Client: The target is preprotein translocase subunit SecA from Bacillales, possibly a single domain: MFAVHFMEKNMVILTQVLRDIPSIDDDLKIKGRKGKVINVQETEENGIQVQVEFEKVVDKSKTSVKDLGKKKRK

The starting antibody Fv is: VH: EVQLVQSGAEVKKPGASVKVSCKASGYFYNNDAIHWVRQAPGQGLEWIGGIFPMFELEFYRRKFQGRVTMTADTSTSTVYMELSSLRSEDTAVYYCARVNEYDPEKEYWGQGTLVTVSS VL: DVQVTQSPSSLSASVGDRVTITCRSSESLLFSNGKNYLSWYLHKPGKAPQLLIYEASNRKSGVPDRFSGSGSGTDFTLTISSLQPEDFATYYCQQYRYTQRTFGQGTKVEIK

Predicted complex (target, then binder):
């Protein structure tokens, strides 16, 4: 088993014991947020740091039919 | 004495969706995961994805990208796996398995749910 | 993805025979903690898969001691020292070093 620290940028957002190791490009969800693993690094004593890039979500969360398009715009 | 009971067999047409339930006989703990594994006729076992109900943490097999959704209802100790845009290749027995991340001896399987996709 | 390949795909054996099944991984399953992240499962028609061996060599409680697992890194072996009538089944190795868990294609052990 491994102590896995899921990170968004430099902030740990979840720590969970897992029996397996996430890989780069794995699809996951954490508390409803869809993300992708972009980096995995071993630390001491079965510690694993997993960097996650989450899909961008509009803060207002106000949904309209016209706003259901792709999320990768800036 | 943990038991997992799955919903009954399903017959579906291509393009439809199926939702299989997996009910545990006790509460989920933080270190519990439910994994889904299937076996198509004449094929081997294939992992589909896994969910940690208490942390809302989910992992999905890349092959199924976007077609599989797992959800949990912790109040009823039930996990659901939904597979959409069904194809004939999705005909299989679908199993859920409860695993403990601290104790590999604690692994329990549901009885399986046959999903048949035919035109 | 990490691929695991079993050999043979099938075999015929008699009760009392020694049976050996191999599993080869495309990547090392040995982690820096000294553990090999490989499991062996037994699967019979109409039944759920049954865990036999975890961490390459640890027999699950209640599994008969005629079952043993060995190997490290990329090469692993399941041995049944004296085949019993209830052992005719399909056997799978599974890597779980990575979240994208993968099973071998299976080895069907049939009665001769």
């Amino acid at each position: 088993m491994f102590a896995v620290h899921f990170m968004e940028k430099n902030m740990v957002i979840l720590t969970q014991v897992l029996r397996d190791i996430p890989s780069i490009d794995d699809d996951l969800k954490i508390k409803g947020r869809k993300g992708k693993v972009i980096n995995v690094q071993e630390t001491e004593e079965n510690g694993i740091q997993v960097q996650v890039e989450f899909e961008k979500v509009v803060d207002k969360s106000k949904t309209s039919v016209k706003d259901l398009g792709k999320k990768k715009r800036k | 004495e943990v038991q997992l009971v799955q919903s009954g067999a399903e017959v579906k047409k291509p393009g439809a969706s199926v939702k299989v339930s997996c009910k545990a006989s006790g509460y989920f703990y933080n270190n519990d995961a439910i994994h889904w594994v299937r076996q198509a006729p004449g094929q081997g076992l294939e992992w589909i994805g896994g969910i940690f109900p208490m942390f809302e943490l989910e992992f999905y097999r890349r092959k199924f990208q976007g077609r599989v959704t797992m959800t949990a209802d912790t109040s009823t100790s039930t996990v659901y796996m939904e597979l959409s845009s069904l194809r004939s290749e999705d005909t299989a027995v679908y199993y859920c398995a409860r695993v403990n991340e601290y104790d590999p001896e604690k692994e329990y399987w549901g009885q399986g749910t046959l999903v048949t996709v035919s035109s | 993805d990490v691929q695991v390949t079993q050999s043979p795909s099938s075999l015929s054996a008699s009760v009392g025979d020694r049976v050996t099944i191999t599993c080869r991984s495309s990547e090392s399953l040995l982690f820096s903690n000294g553990k090999n992240y490989l499991s062996w499962y037994l699967h019979k028609p109409g039944k759920a898969p049954q865990l036999l061996i975890y961490e390459a060599s640890n027999r699950k409680s209640g599994v008969p001691d005629r079952f043993s697992g060995s190997g490290s890194g990329t090469d692993f072996t399941l041995t049944i020292s004296s085949l019993q009538p209830e052992d005719f089944a399909t056997y799978y190795c599974q890597q779980y070093r990575y979240t994208q868990r993968t099973f071998g294609q299976g080895t069907k052990v049939e009665i001769k």

Where do they meet?

Consultant: The heavy chain, HC, pairs its backbone with target D27, K29 and K31 and covers F6, L14, Q16 and L18. The light chain, LC, meets F2, D20 and I21. Residues without a chain label are the target's, and numbering is sequential along each chain. All structures and effects on binding here are computed, not measured.

Client: What do LC N33E and LC R97E do?

Consultant: Together they are predicted to be damaging. LC N33 hydrogen-bonds to N46, and LC R97 pairs with the I21 backbone. The mutant has no reliable modelled placement, so neither substitution can be singled out.

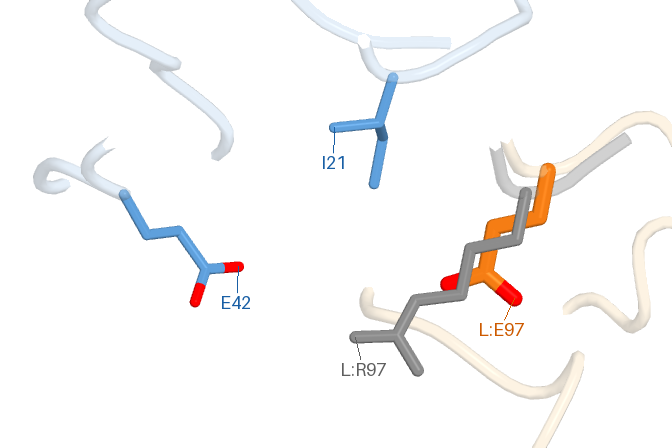
LC R97E is shown with the old side chain gray, the new one orange, and target I21 and E42 blue. Only one of the repeated predictions is pictured each time, with dashes for its possible hydrogen bonds; the description keeps to bonds found in a majority of the models.

Client: And HC F55Y with LC F31L?

Consultant: This mutant is predicted to be tolerated, with no real change, so the parent sequence stays. The tyrosine keeps the packing against L14 and Q16 and adds a hydrogen bond to Q16. The leucine still covers F2 and I21 but loses E42.

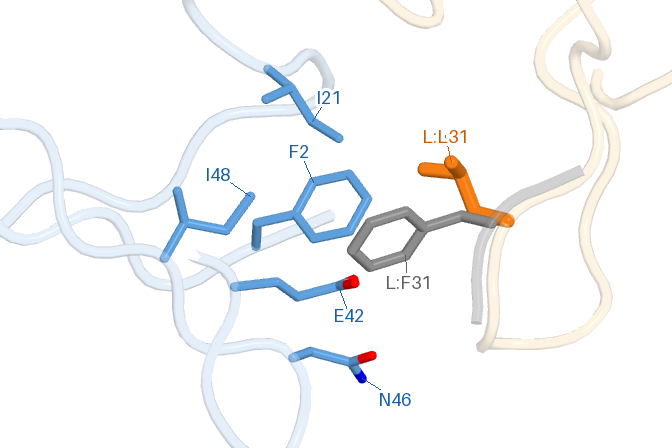
LC F31L near target F2, I21 and E42.

Client: What about LC Y96M?

Consultant: That is predicted to be advantageous, and it enters the parent sequence. In CDR-L3, tyrosine only grazes R19 and D20, whereas methionine rests against R19. Its flexibility probably allows a closer fit, although LC S32 loses its hydrogen bond to E42.

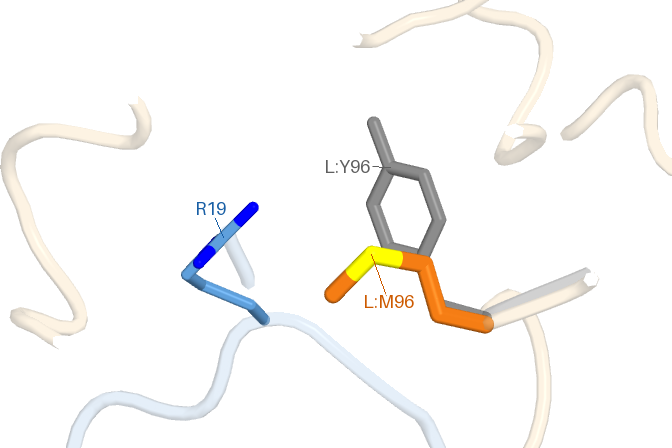
LC Y96M beside target R19.

Client: How does HC E101W fare?

Consultant: It is predicted to be severely damaging. This CDR-H3 glutamate lies along V17, L18 and R19 and hydrogen-bonds to the R19 backbone. Tryptophan yields no trustworthy arrangement of the complex, perhaps because its rings are too bulky.

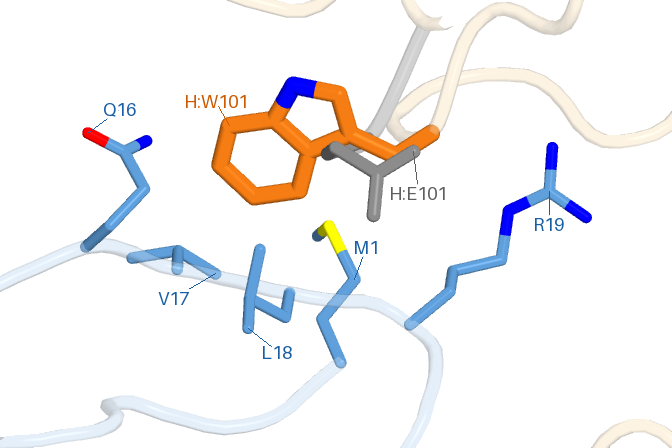
HC E101W with target V17, L18 and R19.

Client: And LC R101Y?

Consultant: The prediction is strongly damaging. Arginine forms a salt bridge with D20 that neutral tyrosine cannot replace. That is a plausible cause, though how this mutant sits is uncertain.

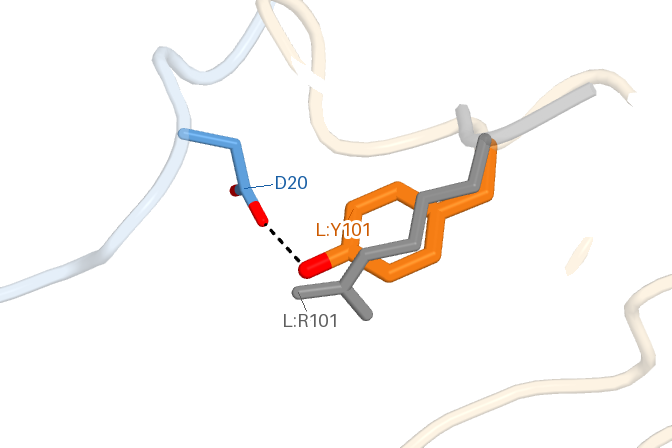
LC R101Y beside target D20.

Client: What happens with HC F59I, HC Y102F and LC F31W?

Consultant: The combination is predicted to be damaging. HC F59 nestles among F6, L18, P22 and L28, while isoleucine merely brushes D27 and L28. The other two substitutions keep their packing partners, making the lost ring the likeliest cause, though it is not isolated.

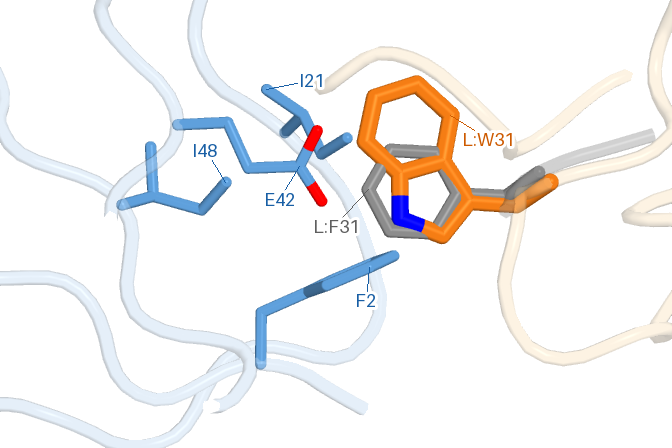
LC F31W near target F2, I21 and E42.

Client: What about HC P104D?

Consultant: It is predicted to be damaging. Proline's packing against R19 gives way to a salt bridge, and LC M96 loses its R19 contact. The charge pair may not repay the lost packing and loop rigidity.

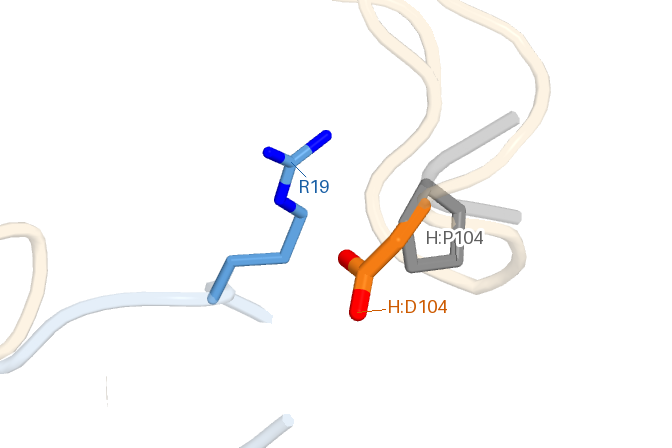
HC P104D beside target R19.

Client: And HC F55E, HC E101T and LC F31L together?

Consultant: They are predicted to be highly advantageous, and all join the parent sequence. Threonine packs against M1, V17 and L18 and bonds to R19 through its own backbone. HC E55 keeps Q16 but loses L14, and LC L31 keeps F2 and I21. Elsewhere, LC E55 gains a salt bridge to R19, while HC F59 leaves L18 and LC M96 leaves R19. The credit belongs to the set.

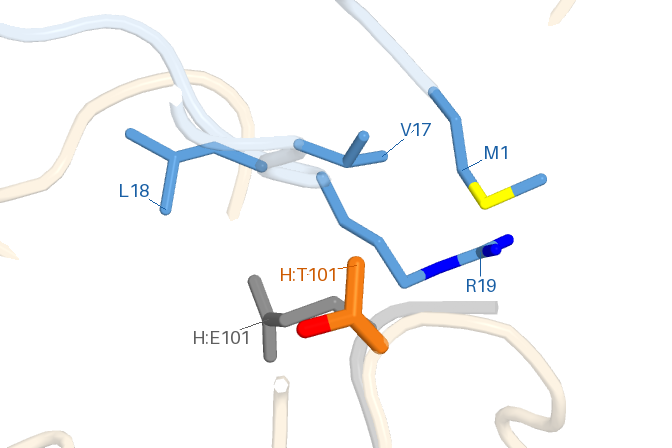
HC E101T with target M1, V17, L18 and R19.

Client: How about HC Y29S with HC Y102L?

Consultant: This pair is predicted to be advantageous and is carried forward. Neither residue at HC 29 touches the target steadily, and leucine keeps V17 while giving up M1. HC N30 and HC F52 gain contacts with Q16, and HC E55 shifts from Q16 to L14, so the benefit may be indirect.

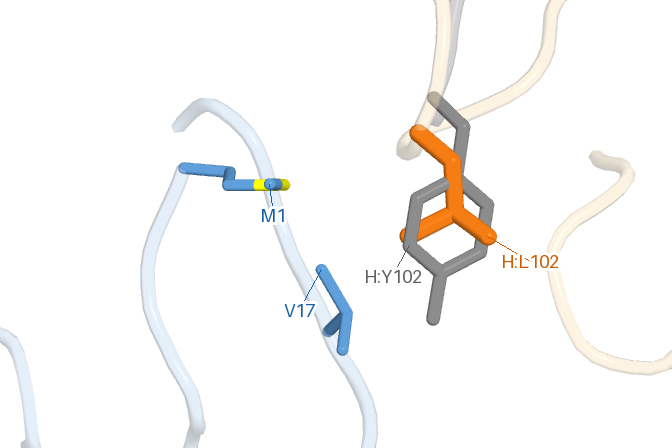
HC Y102L near target M1 and V17.

Client: What do HC E56Y and LC T99N do?

Consultant: The predicted effect is damaging. Both keep their backbone pairing, with K31 and I21 respectively, and asparagine still hydrogen-bonds to D20. HC E55 loses a backbone hydrogen bond to K31, but the contacts otherwise explain little.

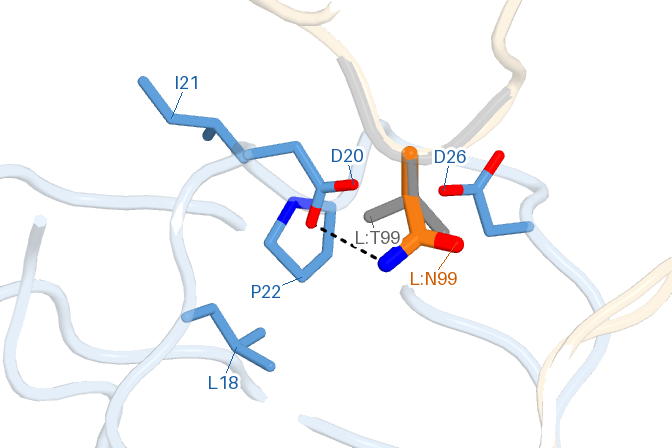
LC T99N near target D20 and I21.

Client: And HC N30T, HC E55Y and HC T101Y?

Consultant: That mutant is predicted to be very damaging. HC T30 keeps the Q16 bond, but HC Y55 loses the bond to K31. HC Y101 leaves V17 and bonds to D20, which loses its bond with LC T99. A large ring at HC 101 may disturb both chains, though its share is unclear.

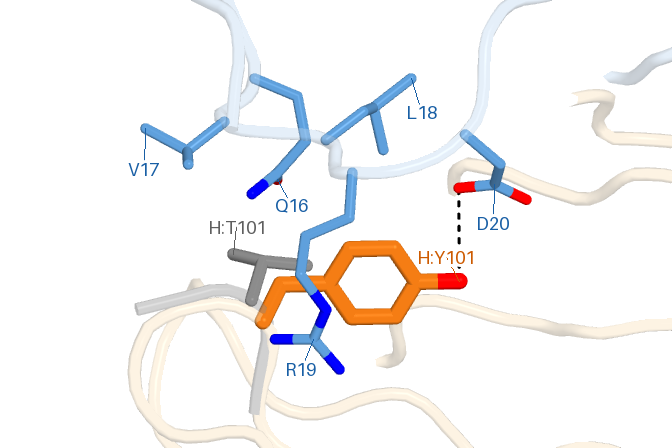
HC T101Y with target V17, L18, R19 and D20.

Client: What about HC N30R with HC F52N?

Consultant: They are predicted to be damaging. The backbone bond from HC N30 to Q16 disappears, as does the ring's packing against Q16 and L18. Both new residues scarcely reach Q16, and HC N31 and HC T101 also lose contacts, suggesting that the whole patch loosens.

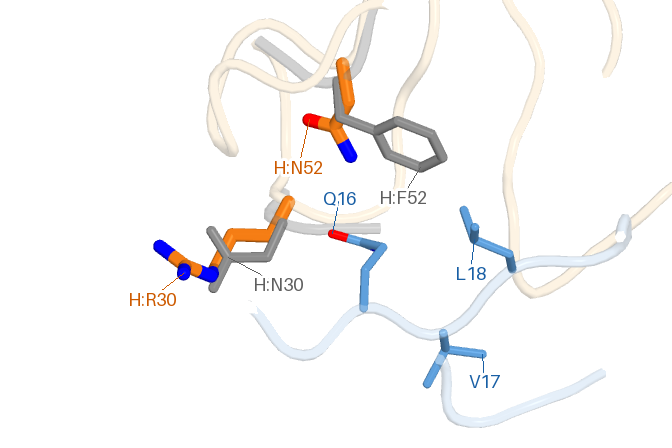
HC F52N and HC N30R with target Q16, V17 and L18.

Client: How does HC E58N fare?

Consultant: It is predicted to be tolerated, essentially neutral, and is not kept. Asparagine preserves both the backbone pairing and the packing with K29, so the negative charge appears dispensable.

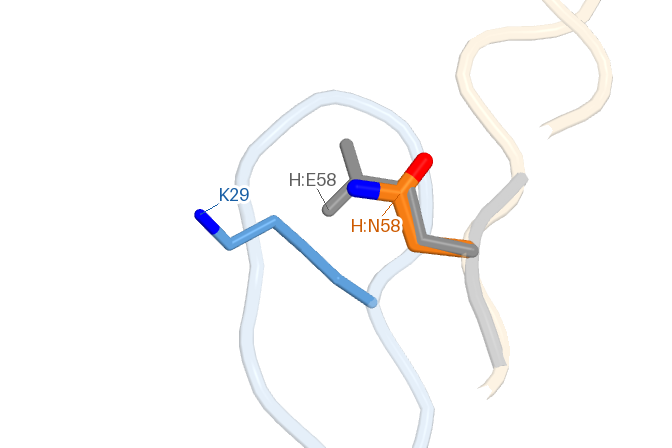
HC E58N beside target K29.

Client: And HC T101L?

Consultant: This substitution alone is predicted to be severely damaging. Threonine fits against V17, L18 and R19, hydrogen-bonding to the V17 backbone and to R19. Leucine retains only packing with R19. It is larger and has no hydroxyl, which probably suits this exposed stretch of backbone poorly.

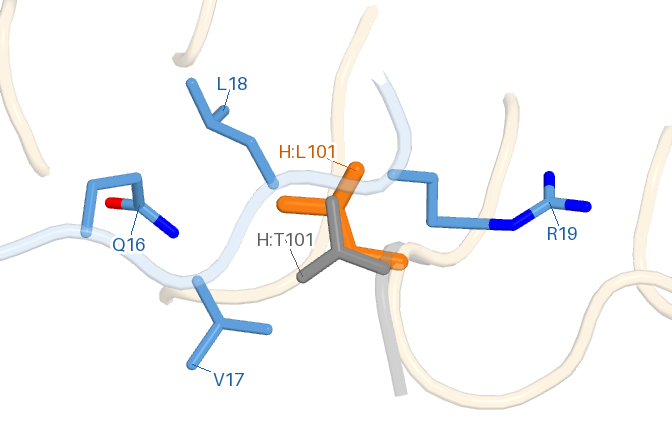
HC T101L with target V17, L18 and R19.

Client: What about LC Q100I?

Consultant: Isoleucine is predicted to be tolerated, with too little difference to change the parent sequence. Either side chain lies against D26. HC R62 loses its D26 salt bridge and I24 bond but gains a bond to the D25 backbone, which may help compensate.

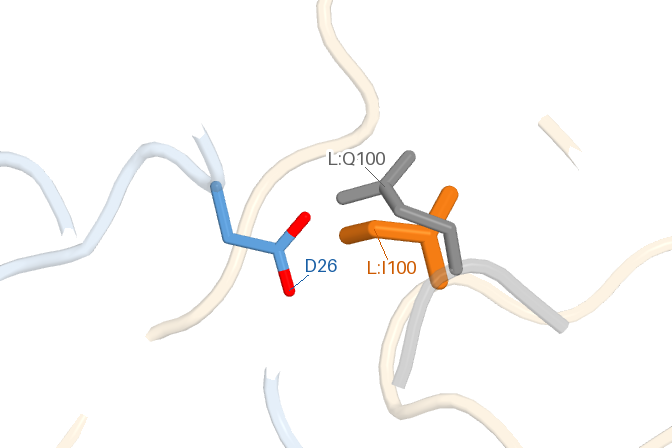
LC Q100I beside target D26.

Client: And HC F52Q with HC E56W?

Consultant: The pair is predicted to be strongly damaging. Glutamine hydrogen-bonds to Q16 but loses the ring's contact with L18, while tryptophan keeps the K31 contacts. HC N31 and HC E55 lose hydrogen bonds too. Uncovering nonpolar L18 may matter, but the tryptophan could contribute.

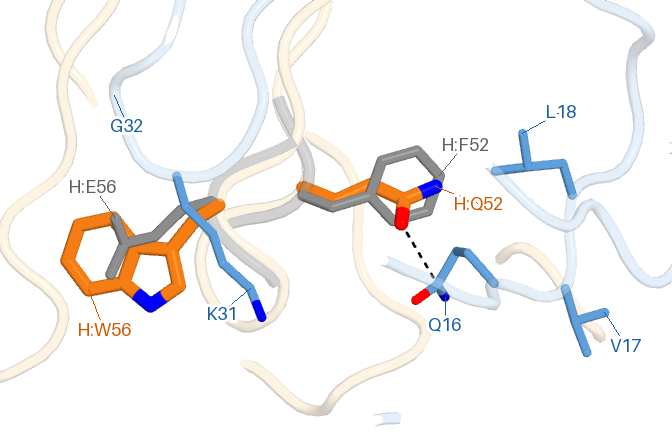
HC E56W and HC F52Q with target Q16, L18 and K31.

Client: What does HC N30H do?

Consultant: It is predicted to be tolerated, making no appreciable difference, and the parent sequence stands. The bond to Q16 comes from the binder's backbone, which histidine supplies equally well.

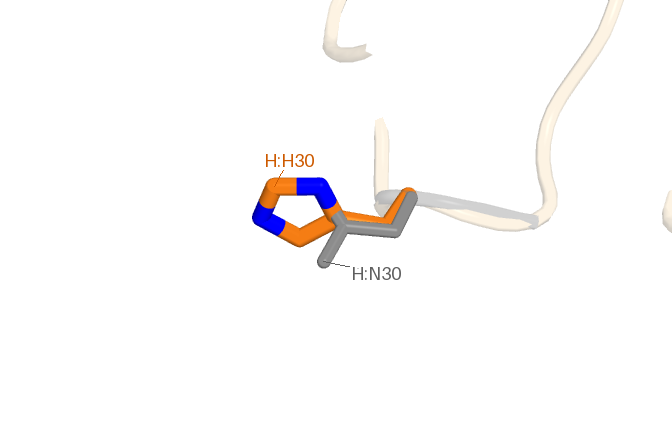
HC N30H, with no target residue near enough to draw.

Client: How about HC F52V, HC L57S and LC Y98R?

Consultant: These are predicted to be highly damaging. Valine loses L18 and hardly meets Q16. Serine trades leucine's packing against F6, L14, Q16 and I30 for a hydrogen bond to Q16. LC 98 stays peripheral either way, so lost hydrophobic cover is the likely explanation, without any one substitution being isolated.

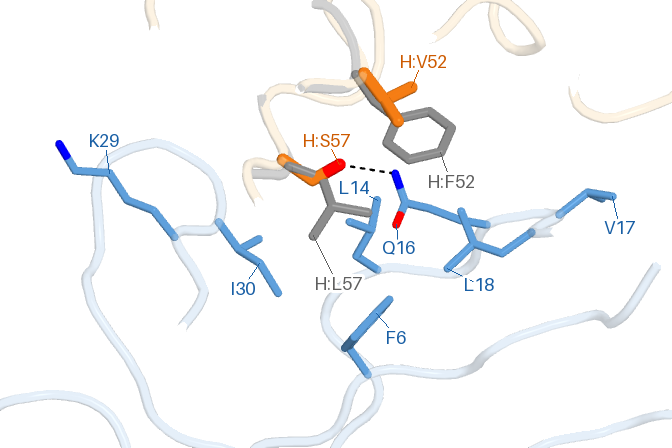
HC L57S and HC F52V with target F6, L14, Q16, L18 and I30.

Client: Which design is best overall?

Consultant: The one carrying HC Y29S, HC F55E, HC E101T, HC Y102L, LC F31L and LC Y96M. It is predicted to be far better than the start, with a confidently modelled interface: VH: EVQLVQSGAEVKKPGASVKVSCKASGYFSNNDAIHWVRQAPGQGLEWIGGIFPMEELEFYRRKFQGRVTMTADTSTSTVYMELSSLRSEDTAVYYCARVNTLDPEKEYWGQGTLVTVSS VL: DVQVTQSPSSLSASVGDRVTITCRSSESLLLSNGKNYLSWYLHKPGKAPQLLIYEASNRKSGVPDRFSGSGSGTDFTLTISSLQPEDFATYYCQQMRYTQRTFGQGTKVEIK

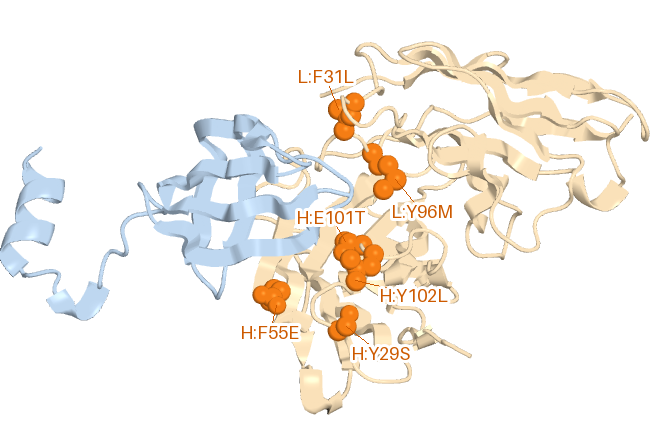
The final complex, with the target pale blue, the binder pale orange and side chains that differ from the start as orange spheres.

Client: So what does this target want from a binder?

Consultant: The predictions favor backbone pairing from HC 56, HC 58 and HC 60 to K31, K29 and D27, and from LC 97 and LC 99 to I21. Alongside it, they favor hydrophobic HC F52, HC L57 and HC F59 over the surface around F6, L14 and L18, although that evidence comes from combined substitutions.

Single substitutions support small, hydrogen-bonding threonine at HC 101, proline at HC 104, methionine at LC 96, and arginine at LC 101 facing D20. HC 30, HC 58 and LC 100 allow some variation. The predictions argue against bulky or purely nonpolar residues at HC 101, against removing the D20 salt bridge, and against giving up packing at HC 52, HC 57 or HC 104 for a new polar contact.